The target is a DUF1834 domain-containing protein from Geobacteraceae.

Target sequence: MLTEVQNDILAVLDKITANGGQVFKERGIWQGNLEELLKMPQKTPSAHVALASGNFREAQTIPPKTSPIRMGWDVIIVFQCLKDRLTASNQGYGLIESVVKPVSPDGIQIGGLTGLKTQGGMLWPSTLELLDTINGITAYVIRFEIERSIT

Starting minibinder: SLKPEITIKLILLIAFFKIIKKYVKKYPNSPKLKELIKDLEKLKKEAEKVDDKEIKKKIKKVEKLIKEVN

Computed backbone of the complex, before any changes:
């Protein structure tokens, strides 16, 4: 379940293209590869997928009632812009929008993650946060939650 | 250049630490936490080679976050 959600998110990020090329030069996961990250040169723009919240909370009540099972997934985007604040803001907004766009309606058009169906649920963006801007490098985190269909 | 690369790695490590922190509070002796501390120490040694106030500030912030978990 968790690996499949992660891989489905990565597959969408891998297909985000602009101007004839991939928008994110590196796409990664964070649940087990910190040593590899420390060794490798980091290419930007990059997108990194991490499980942000466990949801074995209250769903383990006895007797178990059906409670919503929610997974929070963070997509961390990182980019470098040394020109000026306006250019950096426009680049950052463009990257954020490329991720939060609706999933491709026909598999031909370039889509994002909003409404992606995976593992019996649907991804929906919940929060956007600026993580840092230092030394010409900016990072945003976009939280997606899996909303389960009741039908 | 070494400075942008270290800056990116610090930002990512801080973000990843915040994500794991929710799990680590439940399991304070987690092997994953020990691995994070080890990786942070490696990055700290490389980052100390760069004379940059913002990088040094970020290292101190991460050290504070680790102390709060212990």
């Amino acid at each position: 379940m968790l690996t499949e959600v992660q891989n489905d998110i990565l597959a969408v990020l891998d297909k985000i293209t602009a101007n004839g090329g991939q928008v994110f030069k590196e796409r990664g996961i964070w649940q087990g590869n910190l040593e590899e990250l420390l060794k490798m040169p980091q290419k930007t723009p990059s997108a990194h997928v991490a499980l942000a919240s466990g949801n074995f909370r209250e769903a383990q009540t006895i007797p178990p009632k059906t409670s919503p099972i929610r997974m929070g997934w963070d997509v961390i985007i990182v980019f470098q812009c040394l020109k000026d604040r306006l250019t950096a803001s426009n680049q950052g907004y463009g990257l954020i929008e490329s991720v939060v766009k609706p999933v491709s309606p026909d598999g031909i058009q370039i889509g994002g993650l909003t409404g992606l169906k995976t593992q019996g649920g649907m991804l929906w963006p919940s929060t956007l946060e600026l993580l840092d801007t230092i030394n010409g490098i900016t990072a945003y985190v976009i939280r997606f939650e899996i909303e389960r269909s009741i039908t | 250049s070494l400075k942008p690369e270290i800056t990116i790695k610090l930002i990512l490590l801080i973000a990843f630490f915040k994500i794991i922190k929710k799990y680590v509070k439940k399991y304070p002796n987690s092997p994953k936490l020990k691995e994070l501390i080890k990786d942070l120490e490696k990055l700290k040694k490389e980052a100390e080679k760069v004379d940059d106030k913002e990088i040094k500030k970020k290292i101190k912030k991460v050290e504070k976050l680790i102390k709060e978990v212990n």

All structures and binding effects described here are computed predictions, not measurements.

The first variant changes the binder's isoleucine 8 to leucine, in helix 1, where isoleucine rests against target Gln42, Val78 and Ile137. The replacement is expected to reduce affinity. No reliable bound arrangement emerges, so the cause is uncertain, though the two side chains differ only in branching.

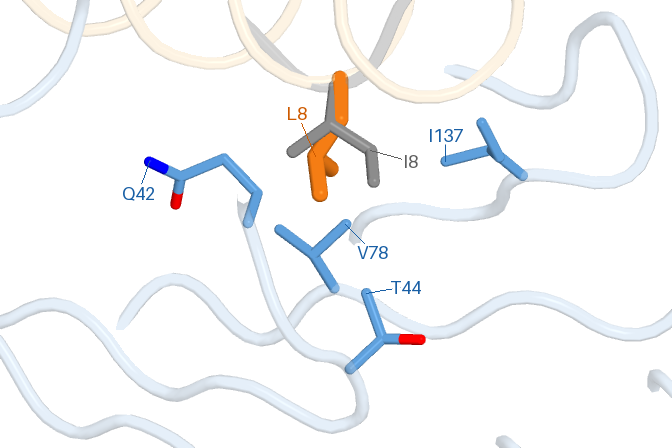
Isoleucine 8 to leucine, overlaid on the starting pose, with the old side chain gray, the new one orange and target Gln42, Thr44, Val78 and Ile137 blue. In every panel, a dashed line is a polar contact in that particular model; the description keeps to bonds found in a majority of the models.

The starting design remains the parent, the design on which replacements are made. It next receives glutamate 5 to proline, phenylalanine 16 to isoleucine and lysine 22 to tryptophan. Glu5 contacts target Pro41 and Gln42, Phe16 meets target Trp30, and Lys22 lies near target Arg143. By the model, this variant is less likely to bind. Its placement is uncertain; proline may disturb helix 1, or Trp30 may lose a useful aromatic partner.

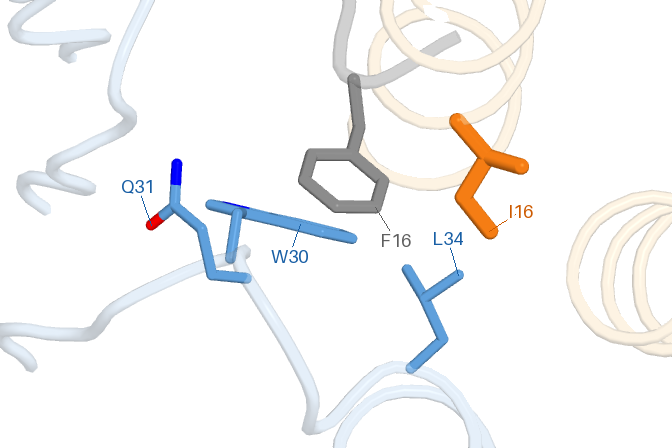
Phenylalanine 16 to isoleucine, overlaid on the parent's pose, near target Trp30, Gln31 and Leu34.

Proline 4 to threonine alters a helix 1 residue that only grazes target Gln80 and Ile137. This is expected to enhance affinity, and the variant becomes the parent. Threonine touches just as lightly, while binder Glu5 gains packing against target Gln42. Removing proline's backbone constraint may help the helix settle.

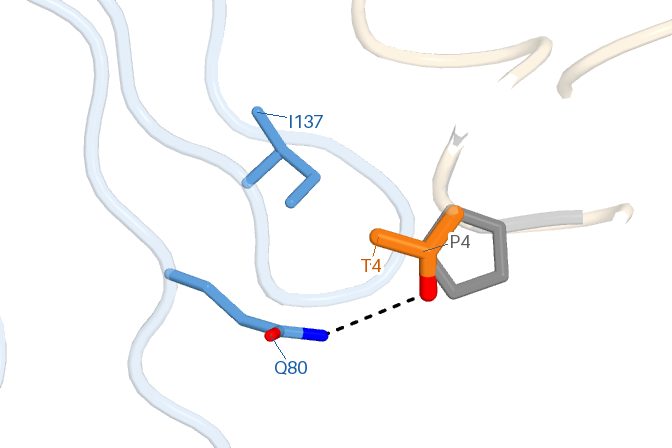
Proline 4 to threonine, beside target Gln80 and Ile137.

Isoleucine 8 to leucine returns with aspartate 39 to serine, lysine 57 to glutamate and lysine 64 to glutamate. Ile8 has its original contacts, Asp39 in helix 2 meets target Leu34 and Leu38, and neither helix 3 lysine has a steady partner. The result is expected to be a stronger binder, and all four are kept. Leu8 loses target Val78 and Ser39 loses target Leu38, but binder Leu10, Ile14 and Ala15 gain target Ile134, Leu131 and Trp30, respectively. Helix 1 may sit differently, and a replacement unfavorable alone can evidently belong to a favorable combination.

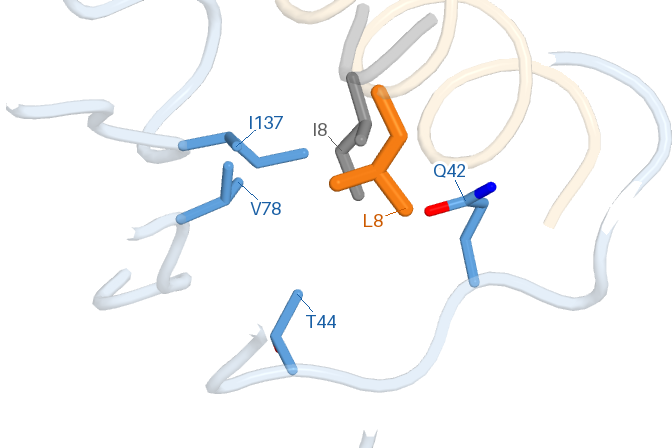
Isoleucine 8 to leucine, among target Gln42, Thr44, Val78 and Ile137.

Next come lysine 18 to asparagine, glutamate 35 to methionine and glutamate 54 to leucine, one in each helix. Lys18 forms a salt bridge with target Glu129, while the glutamates hydrogen-bond to the target backbone at Leu34 and Asn135. Affinity is expected to fall sharply. All three interactions vanish, a plausible cause, since asparagine lacks the charge and the hydrophobic side chains cannot supply those bonds.

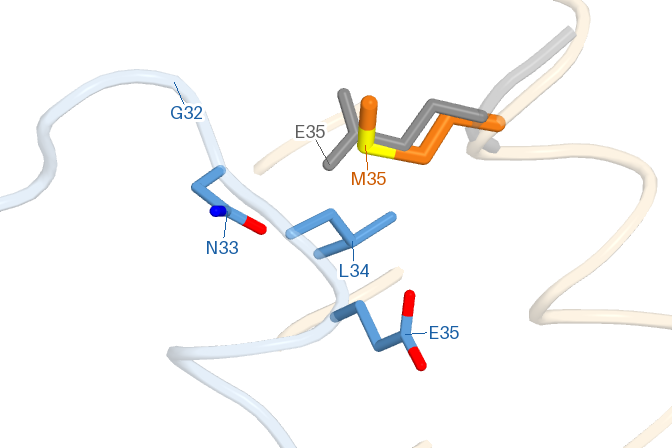
Binder glutamate 35 to methionine, near target Gly32, Asn33, Leu34 and Glu35.

Another variant combines leucine 36 to glycine, lysine 42 to arginine and lysine 58 to tyrosine. Leu36 brushes target Leu34, and the lysines pair with target Glu35 and Asp132, respectively. It is far less likely to bind, by the model. Arg42 keeps its salt bridge, but Tyr58 substitutes a hydrogen bond, and the recently gained packing of binder Leu10, Ile14 and Ala15 disappears. Flexible glycine may also loosen helix 2.

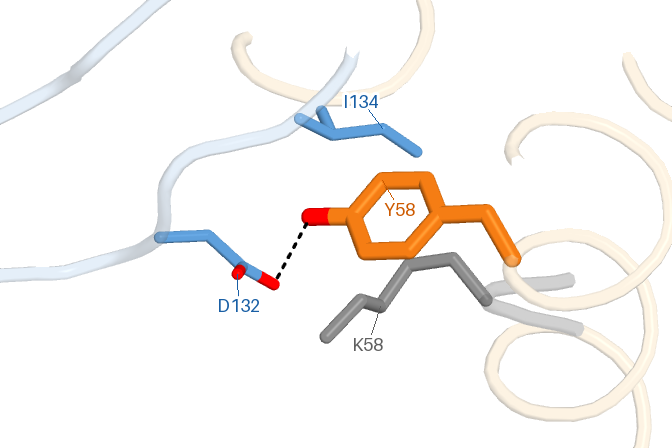
Lysine 58 to tyrosine, beside target Asp132 and Ile134.

Isoleucine 11 to methionine, leucine 12 to valine, lysine 18 to arginine and isoleucine 55 to valine come together. Their original target partners include, in order, Ile137, Trp30, Glu129 and, faintly, Asn135. Expected affinity is about unchanged, so the parent stays. Met11 reaches target Ala139, Val12 retains target Trp30, and Arg18 adds a salt bridge to target Asp74 but approaches the target's positive Arg143. With each side chain's character preserved, gains and losses may cancel.

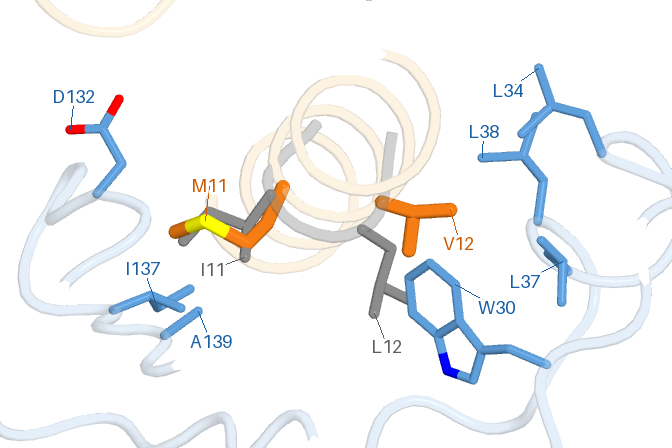
Isoleucine 11 to methionine and leucine 12 to valine, with target Trp30, Leu37, Leu38, Ile137 and Ala139.

The next replacements are threonine 7 to isoleucine, leucine 13 to lysine, lysine 32 to alanine and aspartate 52 to isoleucine. Thr7 lies against target Ile134 and Ile137, Leu13 and Lys32 skim target Leu34 and Gly32, and Asp52, in a loop, hydrogen-bonds to target Asn135. A much weaker binder is expected. There is no dependable complex to inspect, but isoleucine cannot reproduce aspartate's bond, and Lys13 may bring charge to a hydrophobic surface.

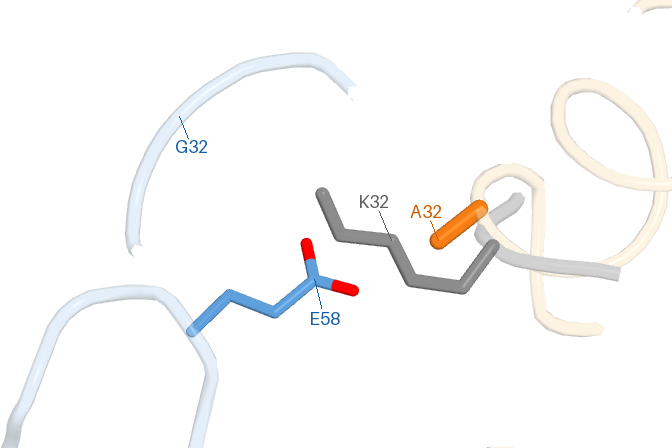
Lysine 32 to alanine, overlaid on the parent's pose, with target Gly32 and Glu58.

Leucine 36 to isoleucine, beside target Leu34, is joined by glutamate 54 to threonine and lysine 58 to alanine, where helix 3 holds target Asn135 and Asp132. Together they are expected to reduce affinity greatly. Ile36 still touches lightly, while Thr54 and Ala58 keep some packing but lose the backbone hydrogen bond and salt bridge. Those polar links probably help anchor helix 3.

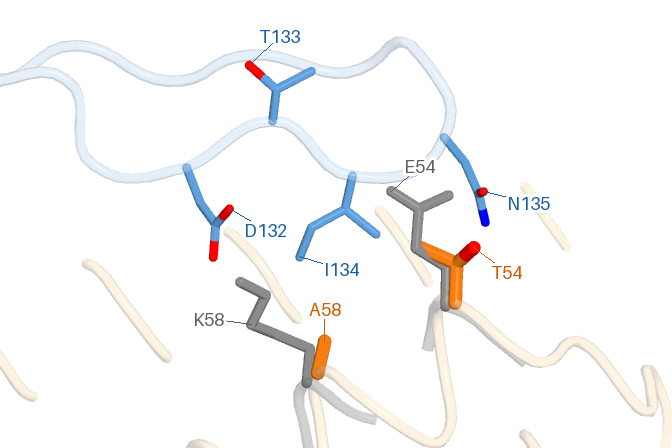
Glutamate 54 to threonine and lysine 58 to alanine, along target Asp132 through Asn135.

A further variant carries leucine 12 to lysine, leucine 13 to glutamine, glutamate 35 to alanine and isoleucine 55 to valine. Leu12 nestles among target Trp30, Leu38, Gln42 and His48, binder Glu35 bonds to the target's Leu34 backbone, and the other two make glancing contact. By the model, binding is much less likely. Lys12 finds a salt bridge with target Glu26, but Ala35 loses steady contact. The new pairing may not repay that loss and the cost of placing charge among hydrophobic residues.

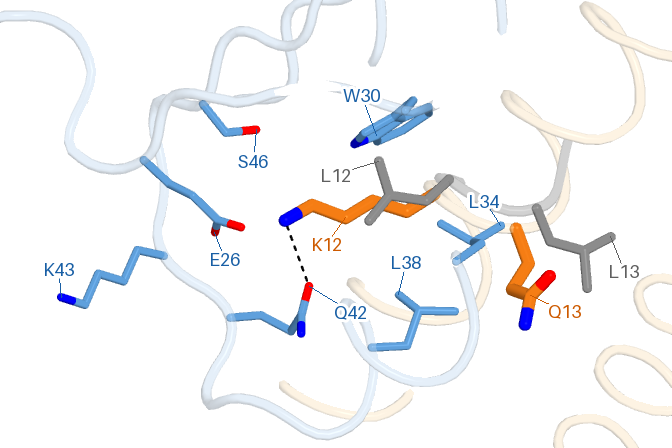
Leucine 12 to lysine and leucine 13 to glutamine, near target Glu26, Trp30, Leu34, Leu38 and Gln42.

Leucine 10 to phenylalanine, leucine 36 to glycine and isoleucine 55 to glutamine follow. Leu10 presses on target Ile134, while the others brush target Leu34 and Asn135. This is expected to be a far weaker binder. Phe10 only grazes Ile134, and the other contacts stay faint. So small a change explains little; the binder's own fold may suffer.

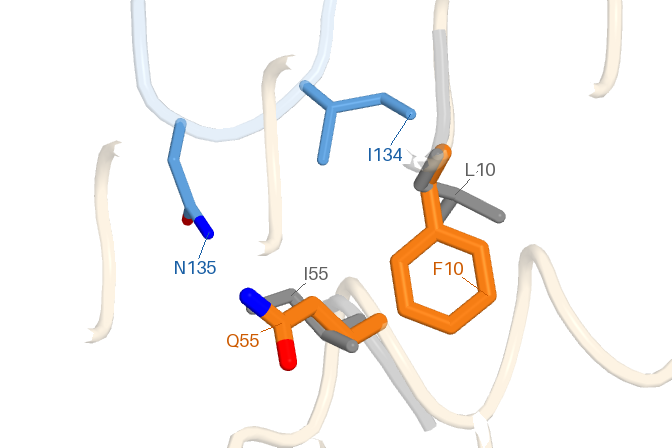
Leucine 10 to phenylalanine and isoleucine 55 to glutamine, beside target Ile134 and Asn135.

Leucine 36 to alanine alters just one helix 2 residue, at the edge of target Leu34. Reduced affinity is expected. Alanine touches just as lightly, and binder Ile11 and Leu13 even gain contacts, so the interface does not explain the result. A larger side chain here may support the binder's helical bundle.

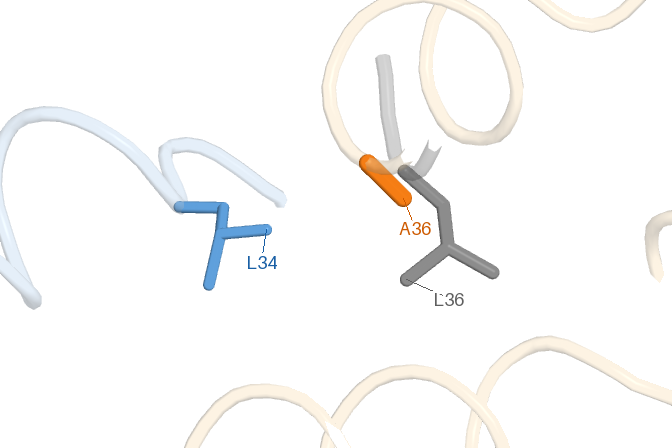
Leucine 36 to alanine, beside target Leu34.

The parent then receives leucine 8 to tyrosine, leucine 12 to phenylalanine, alanine 15 to leucine and serine 39 to glutamate. Leu8 meets target Gln42 and Ile137, Leu12 and Ala15 share target Trp30, and Ser39 touches target Leu34. The combination is expected to reduce affinity. Tyr8 adds a hydrogen bond to target Thr44, but positions 12 and 15 both lose Trp30, and binder Glu35 loses its bond to the target backbone. The bulkier side chains may shift the binder out of place.

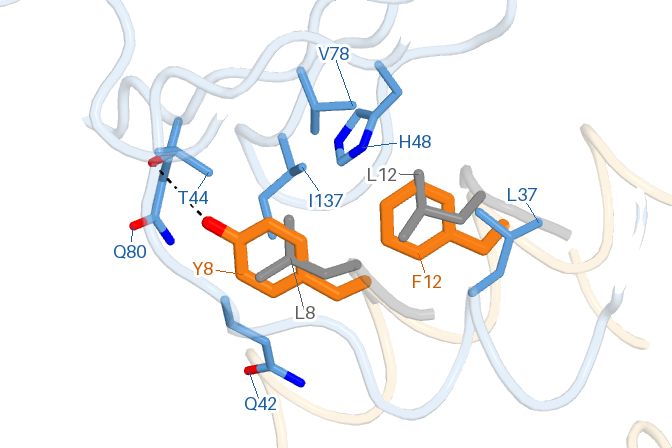
Leucine 12 to phenylalanine and leucine 8 to tyrosine, among target Leu37, Gln42, Thr44, Val78 and Ile137.

Isoleucine 20 to asparagine, leucine 36 to isoleucine and leucine 65 to glutamate alter residues with no steady target contact beyond Leu36 brushing target Leu34. The variant is more likely to bind, by the model, and becomes the parent. The new residues add no contacts, while binder Lys18 trades its salt bridge with target Glu129 for a bond to the target's Leu131 backbone. The reason for the gain is unclear, although isoleucine preserves bulk at position 36.

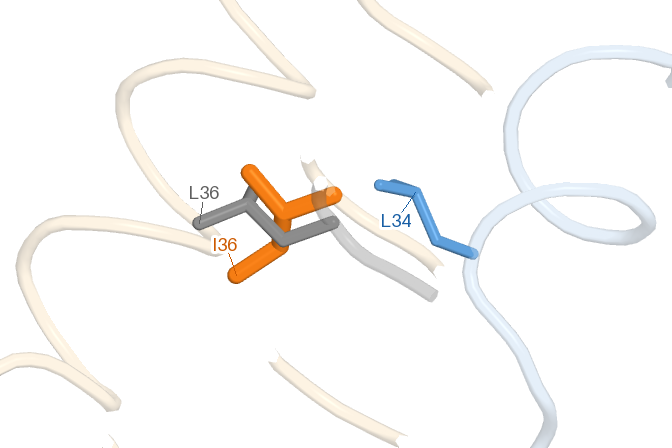
Leucine 36 to isoleucine, beside target Leu34.

Lysine 22 to glutamate, valine 24 to leucine and lysine 56 to leucine change residues in helices 1 and 3 that have no regular target partner. Expected affinity stays about the same, and the parent is retained. The new side chains also stay clear of the target. Binder Ile36 settles against target Leu34 and binder Lys42 pairs with target Glu35, apparently to little net effect.

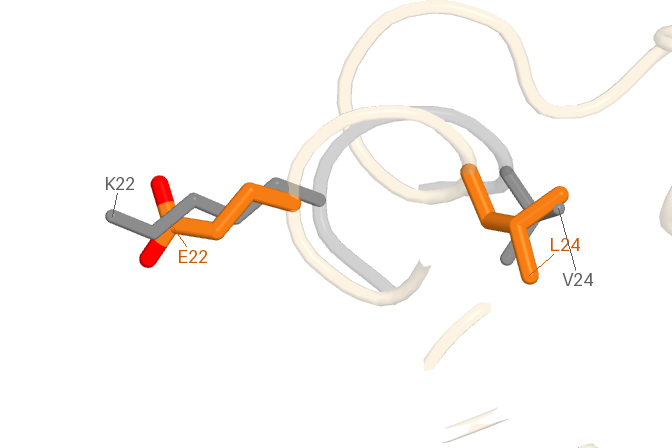
Lysine 22 to glutamate and valine 24 to leucine, with no target residue near enough to draw.

Lysine 22 to glutamate and valine 24 to leucine recur, now with phenylalanine 16 to histidine. Only Phe16 engages the target, at Trp30 and Leu34. This variant is expected to be a stronger binder, and all three replacements are kept. His16 preserves those contacts, reaches target Gly32 and Leu37, and hydrogen-bonds to Trp30, while binder Ile19 gains target Leu131 and Val141. A ring that both packs and bonds is a plausible reason, though histidine is never tested alone.

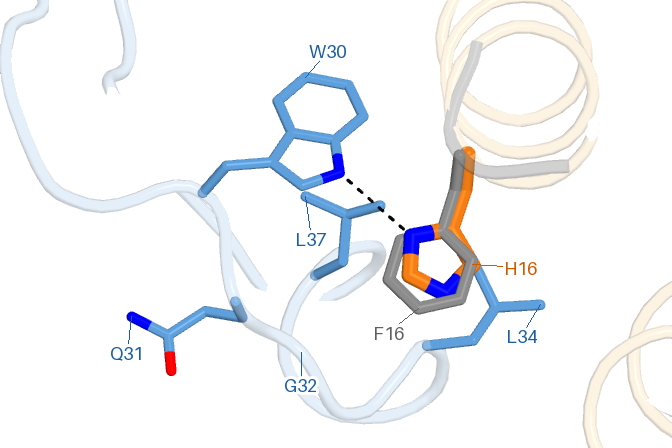
Phenylalanine 16 to histidine, among target Trp30, Gln31, Gly32, Leu34 and Leu37.

That variant is the best overall, and is expected to be a far stronger binder than the start. It carries Thr4, Leu8, His16, Asn20, Glu22, Leu24, Ile36, Ser39, Glu57, Glu64 and Glu65.

Final minibinder: SLKTEITLKLILLIAHFKINKEYLKKYPNSPKLKEIIKSLEKLKKEAEKVDDKEIKEKIKKVEEEIKEVN

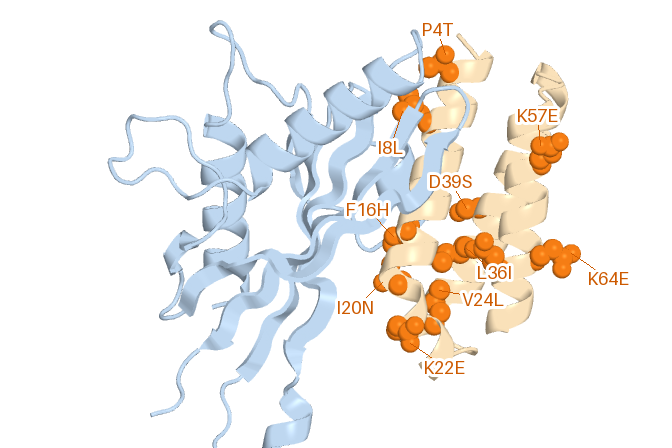
The final complex, with the target pale blue, the binder pale orange and side chains that differ from the start as orange spheres.

For this target, the predictions favor a helix 1 face of modestly sized hydrophobic residues: Leu8, Leu10 and Ile11 toward the target's Ile134 and Ile137 patch, and Leu12, Ala15 and Ile19 against target Trp30. Position 16 appears suited to a ring that can hydrogen-bond, and position 36 to leucine or isoleucine. Around this core, they favor polar anchors: a long basic residue at 18 near target Glu129 and Leu131, binder Glu35 at the target's Leu34 backbone, Thr7, Asp52 and Glu54 at target Asn135, and Lys58 opposite target Asp132.

The predictions argue against shrinking position 36. Less directly, since these changes come in groups, they also disfavor removing the polar anchors, placing charge at 12 or 13, and crowding the helix 1 face with larger side chains.